Mutating a minibinder against bacterial fumarate hydratase

The target is a bacterial anaerobic class I fumarate hydratase.

Target sequence: MREQKLTTPVSKEILANLACGDEVLISGRIYTARDAAHKAMLKMAQEGEKLPFDPRGAIIYFAGPSPAPPGFPIGSCGPTTSSRMDPFTKTMFELGIAAQLGKGPRGKEVIQTLVDFGGVYLVALGGAGALLAEKVKKARLLAFPELGPEAVYELEVENFPAIVAIDSKGNNIFKN

Starting binder sequence: MSERERRFLLILRYFLSSLGDVADSIPEGREELGDDPIAVRYWRRDFEDDIEVAAYNLELAIEAYREVRAE

Here is the predicted structure of the unmutated complex.
Amino acid sequence: MREQKLTTPVSKEILANLACGDEVLISGRIYTARDAAHKAMLKMAQEGEKLPFDPRGAIIYFAGPSPAPPGFPIGSCGPTTSSRMDPFTKTMFELGIAAQLGKGPRGKEVIQTLVDFGGVYLVALGGAGALLAEKVKKARLLAFPELGPEAVYELEVENFPAIVAIDSKGNNIFKN
Amino acid sequence: MSERERRFLLILRYFLSSLGDVADSIPEGREELGDDPIAVRYWRRDFEDDIEVAAYNLELAIEAYREVRAE
Repeated sequence: MREQKLTTPVSKEILANLACGDEVLISGRIYTARDAAHKAMLKMAQEGEKLPFDPRGAIIYFAGPSPAPPGFPIGSCGPTTSSRMDPFTKTMFELGIAAQLGKGPRGKEVIQTLVDFGGVYLVALGGAGALLAEKVKKARLLAFPELGPEAVYELEVENFPAIVAIDSKGNNIFKN
Repeated sequence: MSERERRFLLILRYFLSSLGDVADSIPEGREELGDDPIAVRYWRRDFEDDIEVAAYNLELAIEAYREVRAE
């Protein structure tokens, strides 16, 4: 069991070196998206439109942050259940994302996608969403303000703790 | 420490983290949600998801611990 620093955007070389059960500390920009945001982004891609952020090497965080209290960049920032995004996952990796960050298990089709594209699935580690929000240093609304909690945010994080739940070889903490 | 023990401890840490998510989803009072039916609907979905993930992770941790005991 190893602890590794992961800086975004993430290269395929670094992803290939991550093993299931590794602890990672994520620093850099990550992007939030839930169900509705994924549907909107997939429609944009189908229509030839540019996404709200460069997907190449990106980490997508399956979260809908709450409004920030005074003096904080963001409110509660815990992840939503990742399997809701299973139907969108192949397209997102085709667009060049490096990893998805969430909670809970994934379907077999997601595991095959990670192997096919050399991606990884991360689960957030650190207890309460308030503790994870402390690792968020800046937050910027990027797209879909009409979606409210499901709008796309850019988060700048420092040492955001996670576990490699599924690596690029298809090893999976949920199956043993 | 054995490989089964390492896996159990990893899953246990992940289960405990998922309990933190449940704790965060509990409103501290009725005033936090108010009467907004949209806010209540989003809260209910997220709370139910957190419960389901925590329940799954507990089952996984129990199974992992049984494998340690079988050694």

Every structure and every effect on binding described here comes from computation, not from an experiment.

Problem 1. What does Ile11Tyr + Tyr14Glu + Leu60Lys in the binder do to binding?

Solution. Predicted binding becomes much weaker, so the starting design remains the baseline. In that design, Tyr14 on helix 1 hydrogen-bonds to the backbone of target Gly104 and rests against target Val123 and Phe174. The binder's Leu60, on helix 2, meets the same phenylalanine, while its Ile11 grazes target Ile173. The mutant cannot be placed reliably on the target. Putting glutamate in a greasy patch is a plausible cause, though the three mutations are not tested separately.

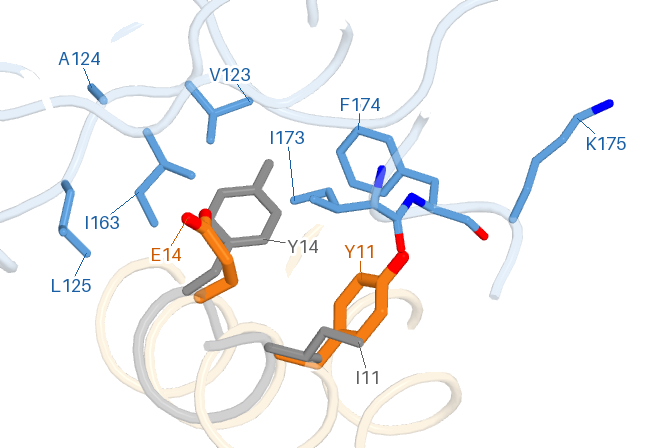
Tyr14Glu and Ile11Tyr, overlaid on the baseline pose near target Val123, Ile173 and Phe174, with old side chains gray, new ones orange and target residues blue. Dashes in these pictures mark polar contacts in a single prediction; the text follows the consensus of the predictions, so the two can differ.

Problem 2. Should Arg7Asn + Tyr42Arg go into the next round?

Solution. It is optional: predicted binding seems unaffected, and the baseline stays. Binder position 7 trades a hydrogen bond to the backbone of target Ile173 for contact with target Met1. On helix 2, Tyr42 lies against target Pro149 and Glu150, which the arginine only brushes. Nearby, binder Arg45 loses a salt bridge to target Glu150 as binder Asp46 gains one to target Arg84, so the changes may cancel.

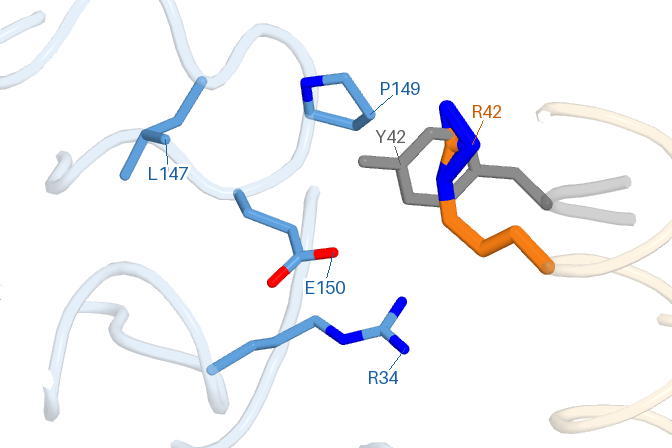
Tyr42Arg beside target Arg34, Pro149 and Glu150.

Problem 3. Does Asp21Phe + Asn57Asp weaken binding?

Solution. No, it greatly strengthens predicted binding, and both mutations enter the baseline. Asp21 on helix 1 forms a salt bridge with target Lys103, whereas phenylalanine settles against target Gly78, Pro79 and Leu132. Binder position 57 only skims target Phe174 before and after. Covering a nonpolar patch with a ring looks like the explanation, but this step cannot assign the gain to either mutation.

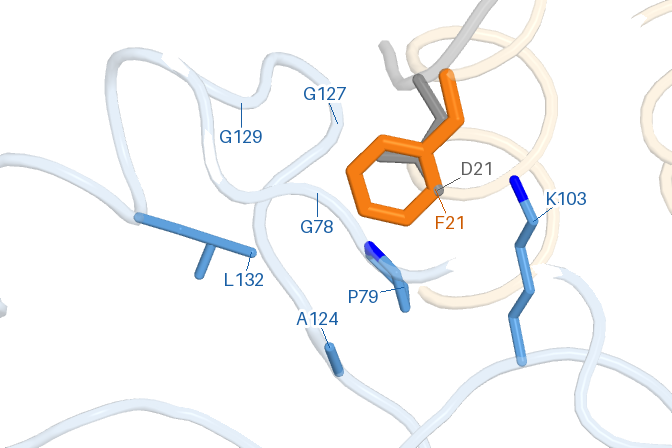
Asp21Phe among target Gly78, Pro79, Lys103 and Leu132.

Problem 4. What consequence does Arg45Gly + Asp50Leu have for binding?

Solution. Modelled binding becomes weaker, and the pair is dropped. Both positions are on helix 2. Binder Arg45 lies against target Arg84 despite their like charges, while glycine makes no lasting contact and may loosen the helix. Binder Asp50 gives up its salt bridge with target Lys103 for a leucine that hardly reaches target Pro79. Either loss could account for the result.

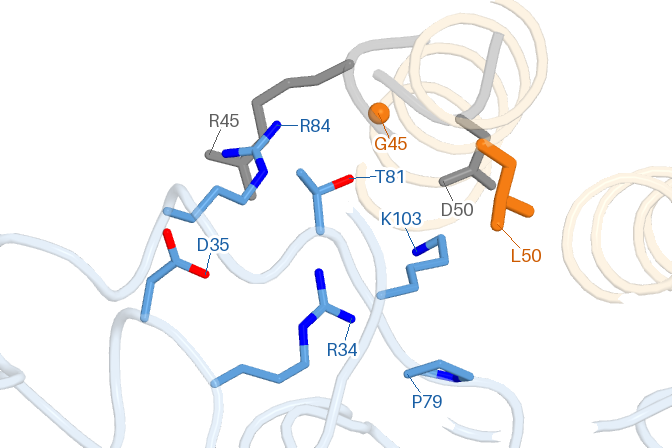
Arg45Gly and Asp50Leu near target Pro79, Arg84 and Lys103.

Problem 5. Is Arg45Gln + Tyr56Leu + Leu60Tyr worth carrying forward?

Solution. No, it is predicted to undermine binding severely. Glutamine at binder position 45 looks attractive, replacing like-charge contacts with hydrogen bonds to target Arg34 and Arg84. However, binder position 56 loses its packing and backbone hydrogen bond with target Phe174, keeping only target Pro105. The new Tyr60 touches both of those residues but leaves target Ile173. Binder Phe21 also loses target Gly78 and Leu132, suggesting that a poorer overall fit outweighs the new bonds.

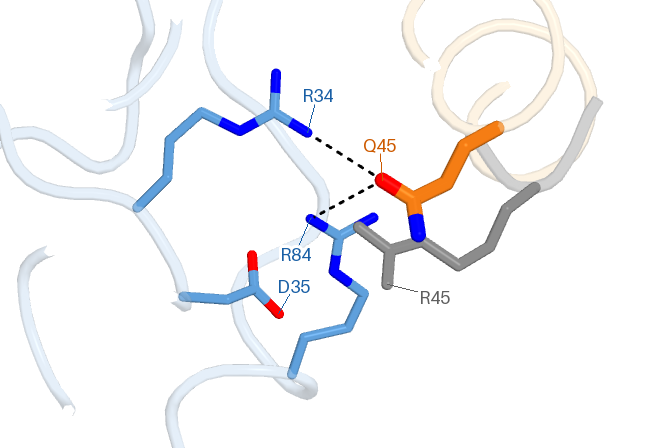
Arg45Gln beside target Arg34, Asp35 and Arg84.

Problem 6. Does Glu3Arg + Leu10Asp + Arg45Lys weaken binding?

Solution. Yes, predicted binding falls sharply, and the baseline is kept. There, binder Glu3 has no stable partner, binder Arg45 leans on target Arg84, and Leu10 on helix 1 nestles among target Met1, Gly21, Glu23 and Ile163. The mutant yields no trustworthy pose. Its Asp10 is a reasonable suspect, since it would remove nonpolar packing and put a negative charge beside target Glu23.

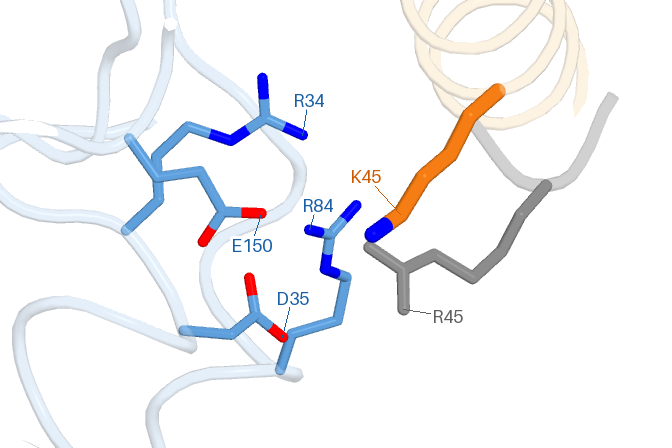
Arg45Lys with target Arg34, Asp35, Arg84 and Glu150.

Problem 7. How does Arg6Leu + Arg7Glu + Leu10Tyr affect binding?

Solution. Computed binding becomes much weaker, so none of these is retained. In the baseline, the two helix 1 arginines make only glancing contacts, Arg6 with target Met1 and Arg7 with target Ile173 and Asn176. The mutant's placement is too uncertain to show new contacts. Tyrosine may be too bulky for the site that binder Leu10 occupies, although the loss of positive charge could also matter.

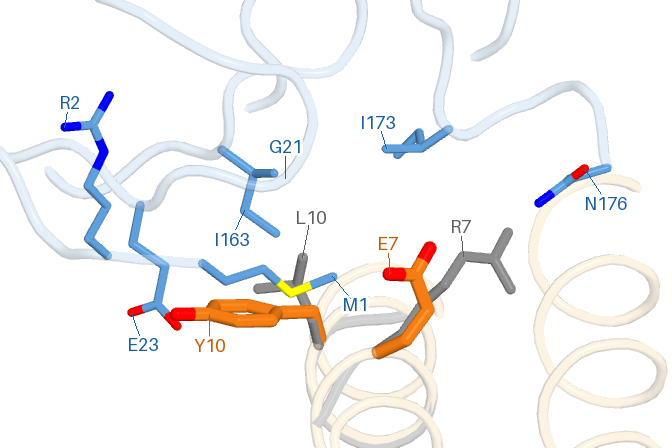
Leu10Tyr and Arg7Glu, overlaid on the baseline pose near target Met1, Glu23, Ile163 and Ile173.

Problem 8. Should Ser2Thr + Tyr42Arg go into the next round?

Solution. Yes, it boosts predicted binding and becomes the baseline. Binder position 2 sits in a loop and has no steady contact in either form. At binder position 42, a hydrogen bond to target Glu150 becomes a salt bridge, and the arginine also lies against target Pro149. That charge pairing probably outweighs the closeness of target Arg34. The same mutation forms no such bridge in step 2, so its value appears to depend on the rest of the binder.

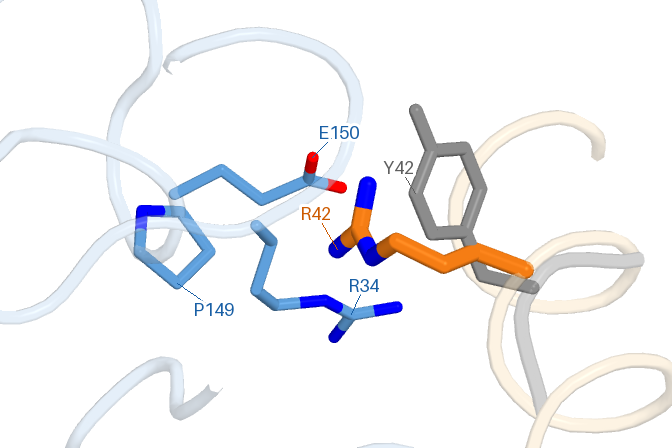
Tyr42Arg with target Arg34, Pro149 and Glu150.

Problem 9. Does Arg42Trp + Asp50Tyr + Tyr56Phe weaken binding?

Solution. Yes, by a large margin in the prediction, and the baseline holds. Binder Trp42 rests on target Pro149 and Glu150 but cannot keep the salt bridge. Binder Tyr50 hydrogen-bonds to the backbone of target Gly78 instead of pairing with target Lys103, and the bridge from binder Asp46 to target Arg84 also disappears. Binder Phe56 preserves the packing on target Pro105 and Phe174, which points to the lost charge pairs as the likelier cause.

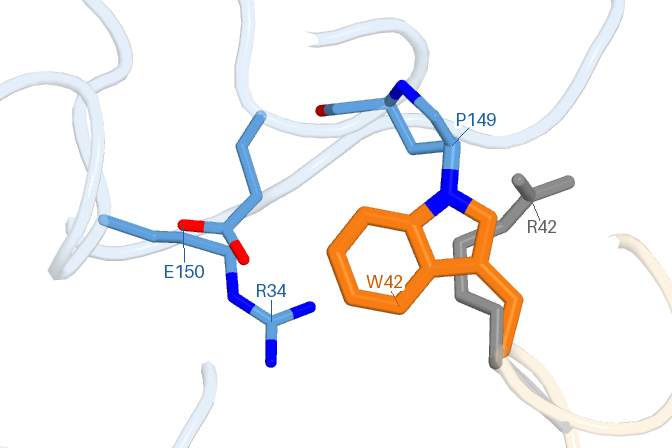
Arg42Trp near target Arg34, Pro149 and Glu150, with the old binder overlaid on the new pose.

Problem 10. What happens to binding with Arg7Gln + Ser17Leu + Arg45Glu?

Solution. It is predicted to become much weaker, and the mutations are discarded. In the baseline, Ser17 on helix 1 hydrogen-bonds to the backbone of target Ala124, Gly126 and Gly127. Binder Arg7 bonds to the backbone of target Ile173, and binder Arg45 pairs with target Asp35. No dependable pose emerges for the mutant. Leucine lacks serine's hydroxyl and may crowd that stretch of backbone, while glutamate could repel target Asp35.

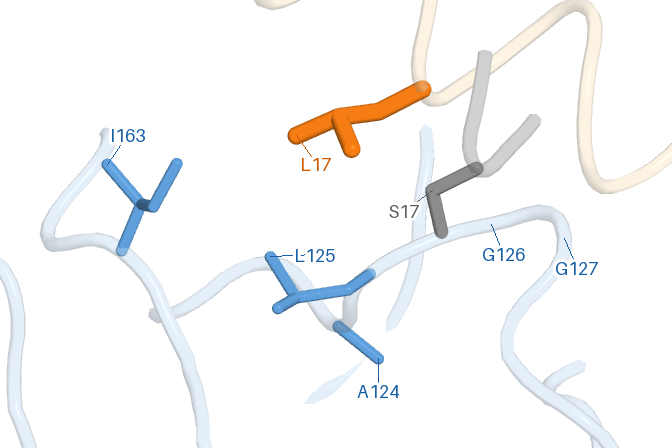
Ser17Leu beside target Ala124, Leu125, Gly126 and Gly127.

Problem 11. Does Ile11Leu + Tyr14Ile + Leu60Lys belong in the next round?

Solution. Yes, modelled binding improves, and all three join the baseline. Binder position 11, previously without a steady partner, now reaches target Ile173 and Phe174. Binder Ile14 gives up tyrosine's hydrogen bond to target Gly104, but keeps target Val123 and Phe174 and adds target Ile163 and Ile173. Binder Lys60 lies on target Phe174 as leucine did. Fuller nonpolar packing probably explains the gain. Since Leu60Lys is tolerated here, the loss in step 1 more likely comes from its companions.

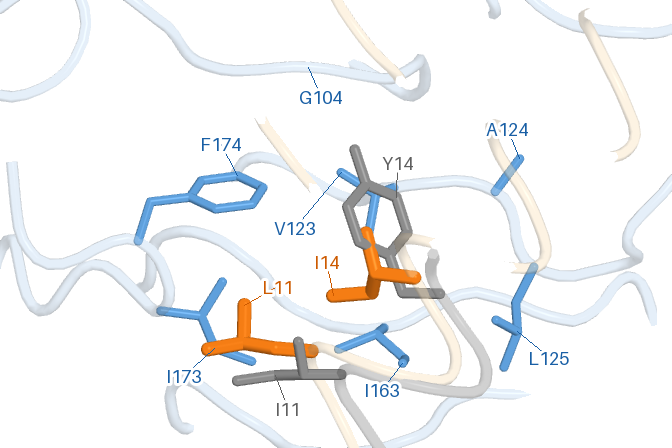
Tyr14Ile and Ile11Leu among target Val123, Ile163, Ile173 and Phe174.

Problem 12. Does Arg4Ala + Pro27Asn + Tyr56Phe weaken binding?

Solution. No, predicted binding looks unaffected, and the baseline is left as it is. Binder positions 4, on helix 1, and 27, in a loop, have no lasting target contact before or after. Binder Phe56 meets target Pro105 and Phe174 just as tyrosine does, suggesting that the ring matters more here than the hydroxyl.

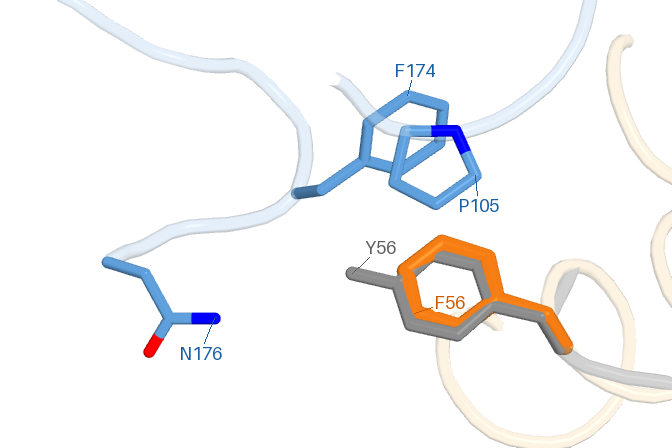
Tyr56Phe beside target Pro105, Phe174 and Asn176.

Problem 13. What consequence does Arg7Tyr + Phe21Asp + Lys60Leu have for binding?

Solution. Essentially none is predicted, so the baseline stays. Binder Tyr7 keeps the backbone hydrogen bond to target Ile173, adds packing there and removes a positive charge near target Lys175. Binder Leu60 still touches target Phe174. Binder Asp21 exchanges the ring's nonpolar contacts for the original salt bridge with target Lys103. After step 3, that might be expected to cost a lot. The other mutations may compensate, or the ring may matter less than it seemed; the contacts do not settle it.

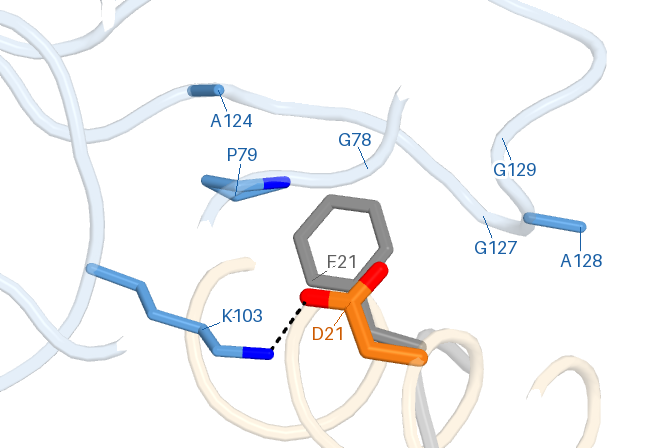
Phe21Asp near target Gly78, Pro79, Lys103 and Gly127.

Problem 14. Should Leu11Thr + Phe21Leu be carried forward?

Solution. No, it undermines predicted binding. Binder Leu11 sits against target Ile173 and Phe174, whereas the smaller, more polar threonine only grazes the isoleucine. Binder Leu21 keeps target Pro79 and Gly127 and picks up target Lys103, but loses target Gly78, Ala128 and Leu132. It offers neither a ring's breadth nor aspartate's charge, so both mutations may contribute.

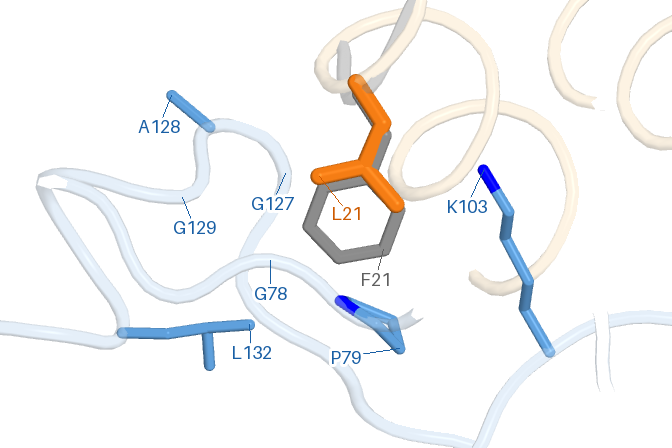
Phe21Leu among target Pro79, Lys103, Gly127 and Leu132.

Problem 15. Does Leu11Arg + Phe21Trp weaken binding?

Solution. No, computed binding is about the same, and the baseline is retained. Binder Arg11 stays against target Phe174 and adds hydrogen bonds to target Asn176 and the backbone of target Ile173 and Lys175. Binder Trp21 covers target Gly78, Pro79 and Leu132 much as phenylalanine does, although binder Ser17 loses its bond to target Ala124. Both sites seem to accept a larger side chain without a net gain.

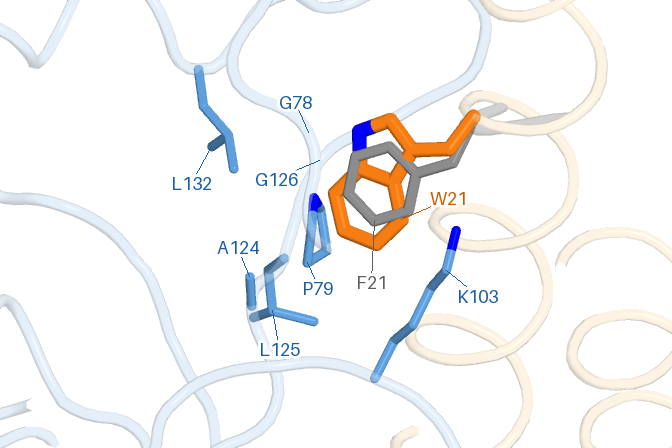
Phe21Trp among target Gly78, Pro79, Lys103 and Leu132.

The best design is the one from step 11. It carries Ser2Thr + Ile11Leu + Tyr14Ile + Asp21Phe + Tyr42Arg + Asn57Asp + Leu60Lys, has a confidently modelled interface, and is predicted to bind far better than the starting binder.

Final binder sequence: MTERERRFLLLLRIFLSSLGFVADSIPEGREELGDDPIAVRRWRRDFEDDIEVAAYDLEKAIEAYREVRAE

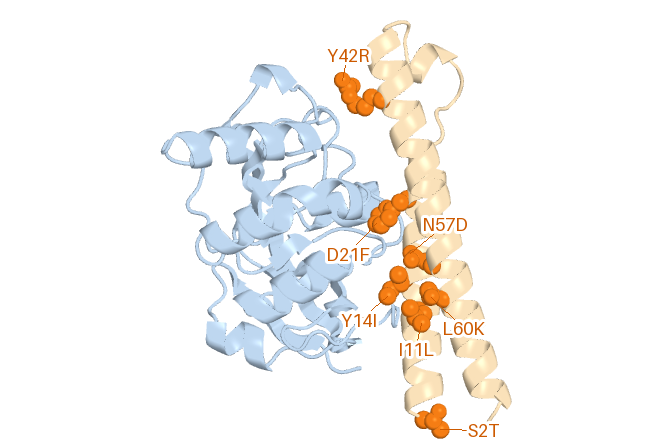
The whole final complex, with the target pale blue, the binder pale orange and the side chains that differ from the start as orange spheres.

So what does this target want? Every step combines mutations, so the preferences of single positions are inferences. On binder helix 1, the predictions favor aliphatic side chains at Leu10, Leu11 and Ile14, which together cover the area around target Val123, Ile163, Ile173 and Phe174. They favor a small hydrogen-bonding residue, Ser17, against the backbone from target Ala124 to Gly127. An aromatic ring at binder position 21 suits the patch around target Pro79 and Leu132, though aspartate does as well in one combination.

On helix 2, the predictions favor matched charges: binder Arg42 with target Glu150, binder Arg45 with target Asp35, binder Asp46 with target Arg34 and Arg84, and binder Asp50 with target Lys103. Farther along, tyrosine or phenylalanine at binder position 56 covers target Pro105 and Phe174, while binder position 60 accepts leucine or lysine. The salt bridges from binder Arg13 to target Glu23 and from binder Asp49 to target Arg84 appear in both the starting and final designs, as does the packing of binder Val53, but no mutation tests them.

The binder changes that the predictions disfavor are acids at positions 10 and 14, extra bulk at 10 and 17, and replacement of Arg45, Asp50 or the ring at 56. Every variant containing one of these is predicted to bind more weakly than its baseline.